Scientist: A lone methionine sits amid the greasy and charged residues of this site on our target, a recombinase family protein from Bacillaceae.

The target: MKNNRKVIGLYTRVSSGQKAQFGQGMEQKIGIRVAKELFGQDIDIKFYVDEGFGPKCNTERNQMLKDVKQCKLDAVITYCVSRISNTFSHALKVVKEIHYSNVRFISIIEGEYTPLKLNREFKILEVLAQLERKDHAERIKKGDCV

The starting 64-residue minibinder: MTEAEKREALRLLARWTNGQISMLNRLISKTDDKEELKFLRFQIEDVKAKYDEYREMILSMPNN

Predicted complex (target, then binder):
């Protein structure tokens, strides 16, 4: 009787600091509105929040992926795909894992990643990852992390 | 990756970031909340900076 309610995972990732609180609140507010627009008012939203981008900063993403594999979520919403991972190839792998479990993945500013969209834009996504690696490596070599 | 493939990929990236700008403008048009508008306008400037970076990379490539 109550098993018709959609369960939406809302994933946010924020930098440390004071801006993180403001930005995380706004991403959640927009994400809740998008979830209700797509799935109706009668939904459950499960929040997953990570802080930072280091190897220890993925606890909630990993729990979300576990919930995806256990069929506890109908969709995942995040603000943008780069919230998933700081390397694009890994973000793509995560999106593919979500799709393998028949869970929808929706980026608020990039749109829903359907299987067709993912396949058509794979080349773009790979080039973006290569450009991010190259640019980051050049900054580190100069001792400048800006 | 060939220079032609790199140039085409950068054009697609620029188109992609322009799509993000379009989506952000849509979000801006749907809200009267001053704090949400402040957040969204800050976000759109960040994406515009990325768009400009890709444009600069294209312009700096050899003419092939």
């Amino acid at each position: 009787m109550k098993n018709n309610r959609k369960v939406i995972g809302l994933y946010t990732r924020v930098s440390s600091g004071q801006k993180a609180q403001f930005g995380q609140g706004m991403e959640q507010k927009i994400g809740i509105r998008v979830a209700k627009e797509l799935f109706g008012q009668d939904i459950d939203i499960k929040f997953y929040v990570d802080e930072g981008f280091g190897p220890k900063c993925n606890t909630e993403r990993n729990q979300m992926l576990k919930d995806v594999k256990q069929c506890k979520l109908d969709a995942v919403i995040t603000y943008c795909v780069s919230r998933i991972s700081n390397t694009f190839s890994h973000a793509l792998k995560v999106v593919k894992e979500i799709h393998y479990s028949n869970v929808r993945f929706i980026s608020i500013i990039e749109g829903e990643y359907t299987p067709l969209k993912l396949n058509r834009e794979f080349k773009i996504l790979e080039v973006l990852a290569q450009l991010e690696r190259k640019d980051h490596a050049e900054r580190i070599k100069k001792g400048d992390c800006v | 990756m060939t220079e032609a493939e790199k140039r085409e990929a950068l054009r697609l990236l620029a188109r992609w970031t322009n799509g993000q700008i379009s989506m952000l403008n849509r979000l801006i048009s749907k809200t009267d909340d001053k704090e949400e508008l402040k957040f969204l306008r800050f976000q759109i400037e960040d994406v515009k900076a990325k768009y400009d970076e890709y444009r600069e990379m294209i312009l700096s490539m050899p003419n092939n």

Colleague: The structures are computed, so every binding effect is a prediction rather than a measurement. Residues are the binder's unless I assign them to the target.

Scientist: How does L24Y+E36N+F39L stack up against the start, our baseline?

Colleague: Far behind in predicted binding. In the baseline, L24 on helix 1 touches target I109. On helix 2, E36 forms a salt bridge with target R33, and F39 nestles among target F22, G23, M26, E27, I30 and Y79. The candidate cannot be placed reliably, and no single swap can be blamed.

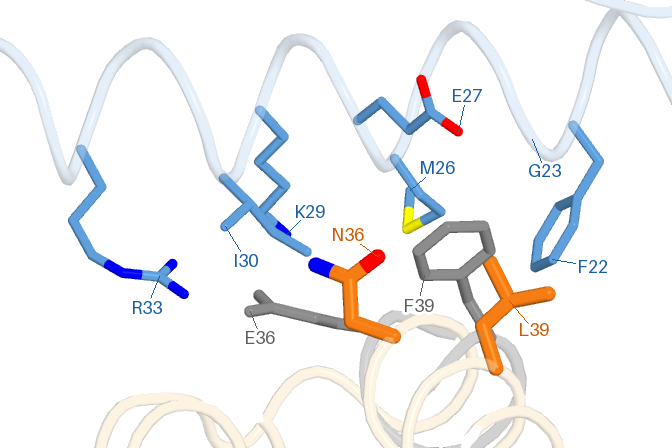
F39L and E36N overlaid on the starting pose near target F22, M26 and R33, with old side chains gray, new ones orange and target residues blue. Only one of the repeated predictions is pictured each time, with dashes for its possible hydrogen bonds; a bond that most other predictions lack is treated as absent in the text.

Scientist: True or false: L13F weakens binding.

Colleague: False, predicted binding strengthens, making this the baseline. On helix 1, leucine touches target I124 and L128, phenylalanine only L128. Meanwhile M61 reaches target K134 and M1 leaves target V127. The ring may fit that greasy surface better, though the contacts don't establish it.

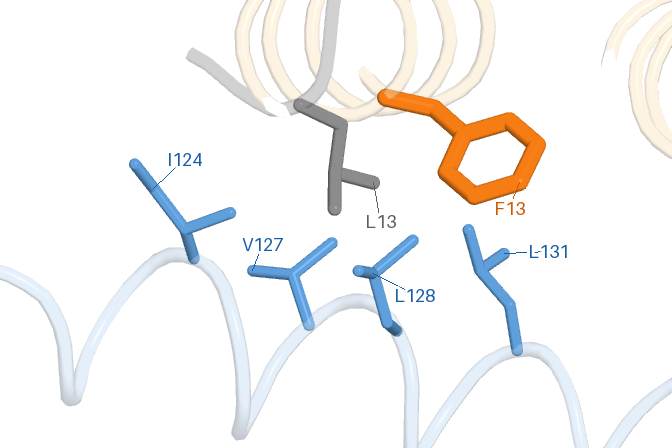
L13F beside target I124, V127, L128 and L131.

Scientist: If E36K were the only difference, would binding stay the same?

Colleague: No, it is predicted to fall sharply. Glutamate lies against target M26 and I30 and pairs with target R33; with lysine, no dependable arrangement emerges. Charge reversal probably turns attraction into repulsion.

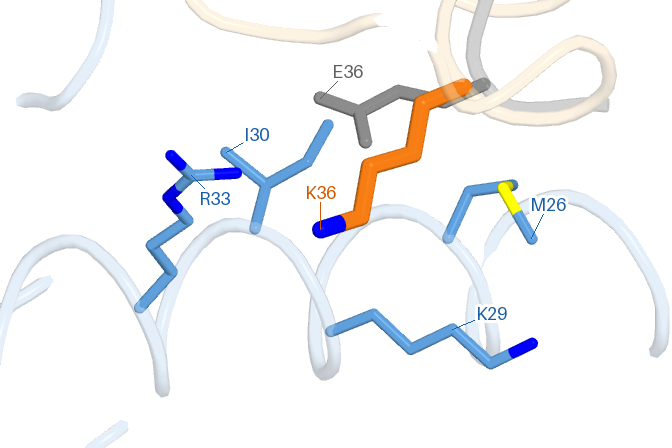
E36K beside target M26, K29, I30 and R33.

Scientist: Is binding gained or reduced with F39W?

Colleague: Gained, in the predictions, so the swap joins the baseline. Tryptophan keeps the same neighbours, from the target's F22–I30 stretch to its loop residue Y79. Its larger ring plausibly fills that space more fully.

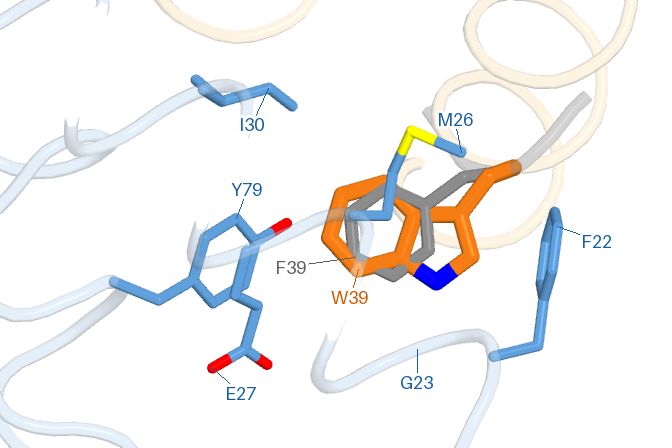
F39W among target F22, G23, M26, E27, I30 and Y79.

Scientist: Characterise the effect of L12D.

Colleague: Neutral: modelled binding barely changes, and the baseline stays. Aspartate on helix 1 still touches target I124, although Q20 loses its hydrogen bond to target E110. Perhaps the position is exposed enough to keep a charge hydrated.

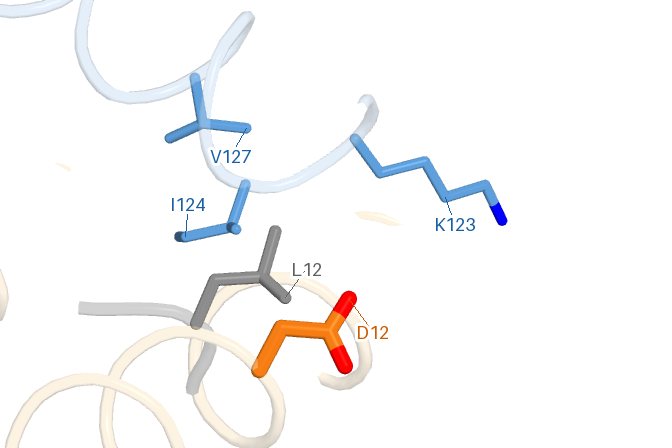
L12D near target K123, I124 and V127.

Scientist: Should I expect L12E to keep, gain or lose binding?

Colleague: It is expected to keep it. The longer acid also preserves leucine's contact with target I124, and the same Q20 bond disappears. L12 stays.

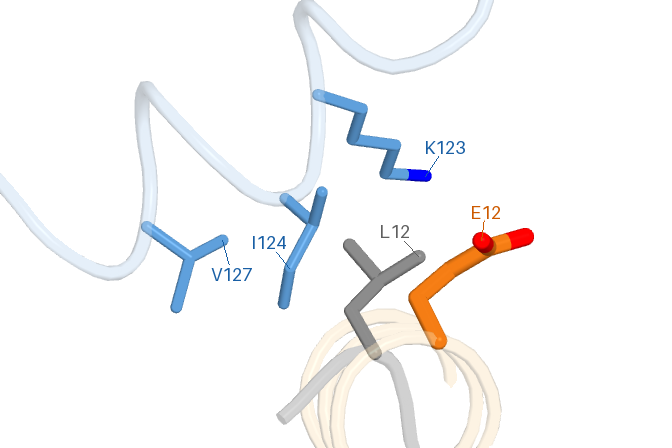
L12E near target K123, I124 and V127.

Scientist: How does Y54V compare with the baseline?

Colleague: Roughly level in predicted binding. Tyrosine on helix 2 rests on target L128, whereas the smaller valine only grazes target L128 and L131. That packing apparently contributes little, but Y54 stays.

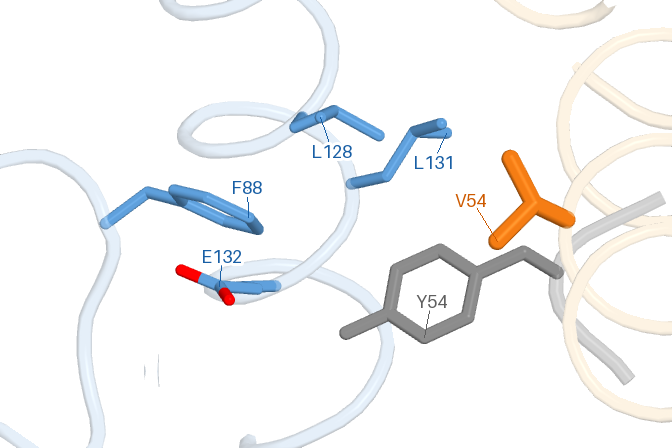
Y54V near target F88, L128, L131 and E132.

Scientist: True or false: E35D makes a weaker binder.

Colleague: False, computed binding hardly shifts. Glutamate on helix 2 leans against target F22; aspartate keeps the charge but merely brushes target F22 and M26. The extra reach seems dispensable, and the baseline stands.

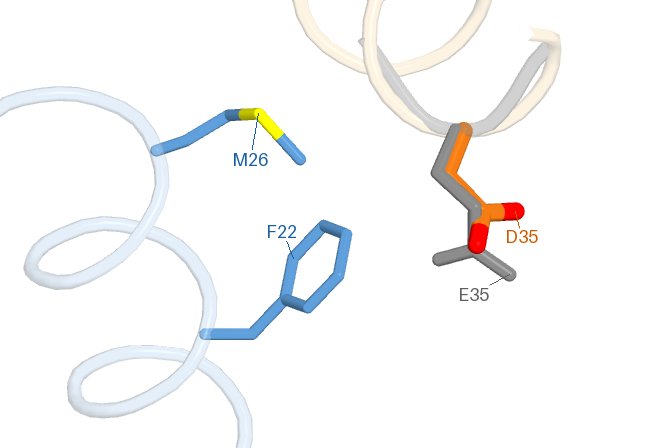
E35D beside target F22 and M26.

Scientist: With only F13L+L27H+F42D changed, would binding remain the same?

Colleague: No, it is predicted to increase, and all three swaps enter the baseline. On helix 1, H27 keeps leucine's contact with target I30 and also reaches target I108, hydrogen bonding to its backbone. The restored L13 only skims target I124 and L128, and position 42 has no lasting contact either way. K30 also meets target E37, and E36 meets target K29. Histidine's bond is an attractive explanation, but no candidate isolates it.

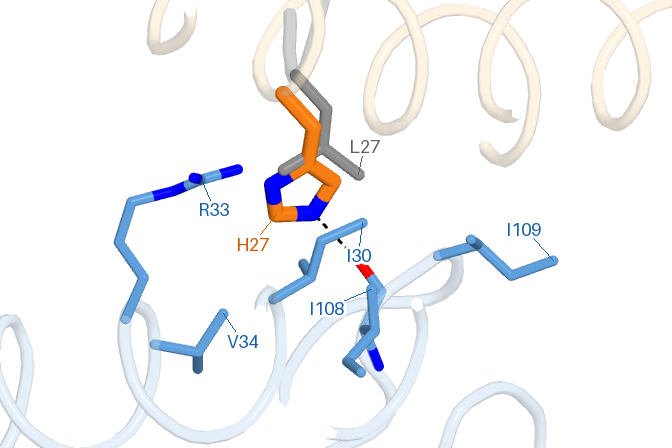
L27H among target I30, R33, V34, I108 and I109.

Scientist: Does L12A+D33L+L40R raise or reduce binding?

Colleague: It reduces predicted binding. A12 retains target I124 but loses target K123, the loop's L33 cannot replace aspartate's salt bridge to target K29, and R40 gives up leucine's contact with target I30. Contacts also shift elsewhere, so the cause remains unresolved.

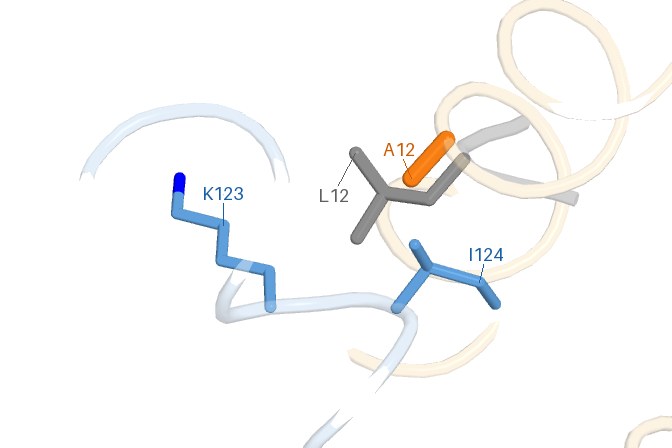
L12A beside target K123 and I124.

Scientist: How would you characterise R26Y?

Colleague: Neutral in modelled binding, so R26 stays. Arginine on helix 1 has no regular target partner, while tyrosine hydrogen bonds to target E37. However, K30 loses its salt bridge to that same glutamate, so the changes may cancel.

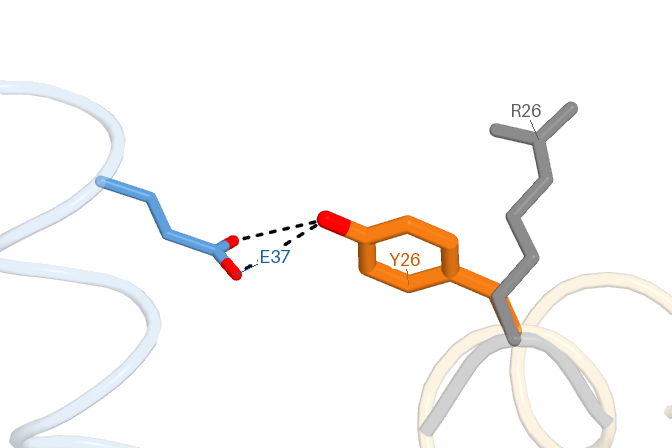
R26Y beside target E37.

Scientist: Is M23R+R26Y+K38E likely to keep, gain or lose binding?

Colleague: The prediction is that it keeps it. On helix 1, R23 extends methionine's contact with target I109 to target E110 and G111. Y26 again engages target E37 as K30 lets go, and position 38 makes no consistent contact either way. The baseline holds.

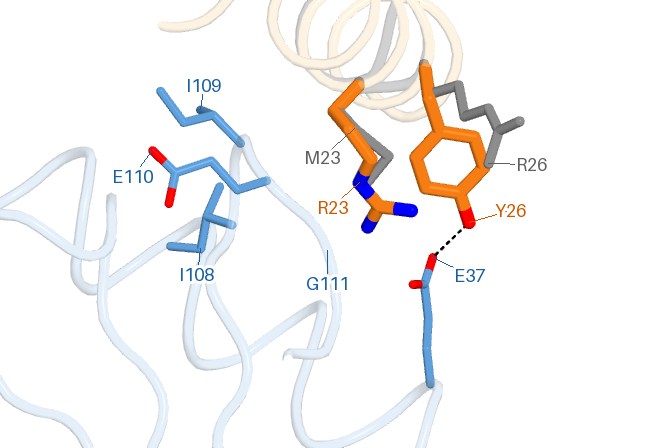
M23R and R26Y near target E37, I109, E110 and G111.

Scientist: Where does L24I+E36L+W39L stand against the baseline?

Colleague: Far behind in computed binding. I24 still touches target I109, but L36 loses the salt bridges to target K29 and R33, and L39 retains only target M26 and Y79 from tryptophan's broad footprint. Lost charge and lost aromatic surface probably both matter, though this candidate cannot separate them.

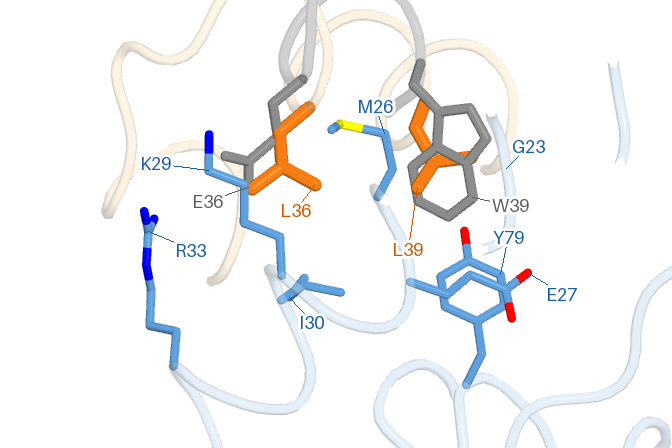
W39L and E36L near target M26, K29, I30, R33 and Y79.

Scientist: True or false: R15K weakens binding.

Colleague: False, predicted binding barely moves. Neither side chain settles against the target from this helix 1 position, and the positive charge is conserved. R15 stays.

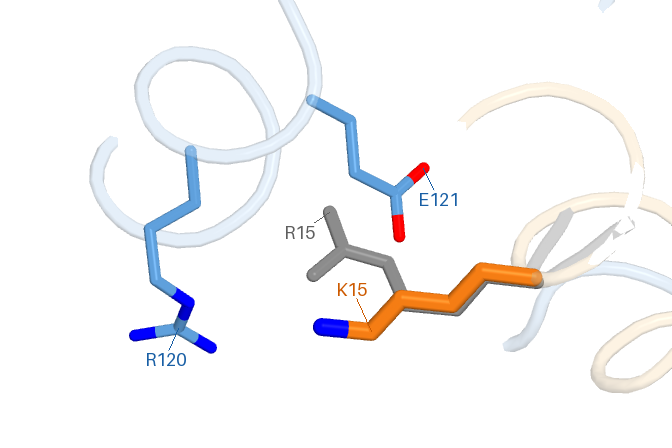
R15K near target R120 and E121.

Scientist: Would binding be unchanged with L12V+T31Y+S60G?

Colleague: No, it is expected to decrease. In the loop, threonine only grazes target R33, whereas Y31 hydrogen bonds to it and lies against target K29 and I30. Yet D33 loses its bridge to target K29, and V12 loses target K123. Position 60 still skims target K134, though glycine may loosen helix 2. Any of these swaps could be responsible.

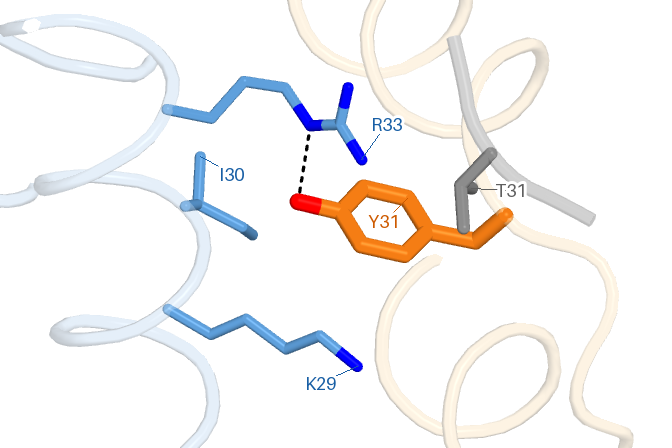
T31Y beside target K29, I30 and R33.

Scientist: Is binding gained or reduced with E36V?

Colleague: Reduced, according to the predictions. Valine preserves the packing against target M26, K29 and I30 but loses the salt bridges to target K29 and R33. E35 picks up target K29, apparently without compensating. Alongside E36K, this suggests the negative charge itself matters.

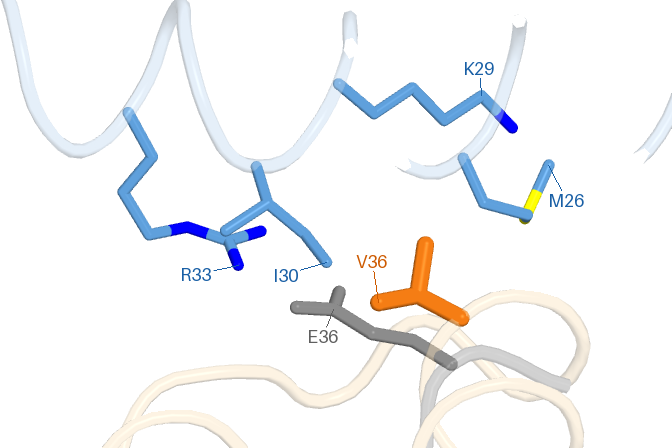
E36V beside target M26, K29, I30 and R33.

Scientist: Which candidate comes out best overall?

Colleague: The one carrying L27H+F39W+F42D relative to the start, with far better predicted binding and a confidently modelled interface: MTEAEKREALRLLARWTNGQISMLNRHISKTDDKEELKWLRDQIEDVKAKYDEYREMILSMPNN

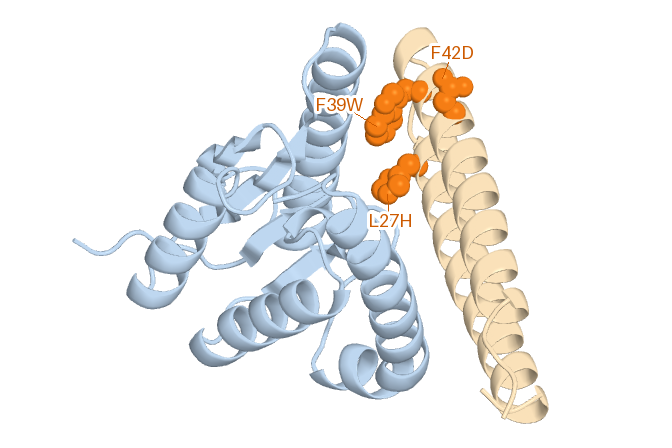
The final complex, target pale blue and binder pale orange, with L27H, F39W and F42D as orange spheres.

Scientist: So what does this target want from a binder?

Colleague: The predictions most clearly favour a large aromatic at 39, tryptophan over phenylalanine, between the target's M26 helix and its Y79, and glutamate at 36 facing target K29 and R33.

The best candidate also places H27 at the backbone of target I108, D33 beside target K29 and L40 on target I30, though these positions change only in combinations. W16 lies on the greasy target helix around L125, and Q20 hydrogen bonds to target E110, but neither is varied.

Acids at 12, aspartate at 35, valine at 54 and lysine at 15 appear tolerated. Avoid a positive or purely greasy side chain at 36, be wary of shrinking 39, and check whether a new contact displaces an existing salt bridge.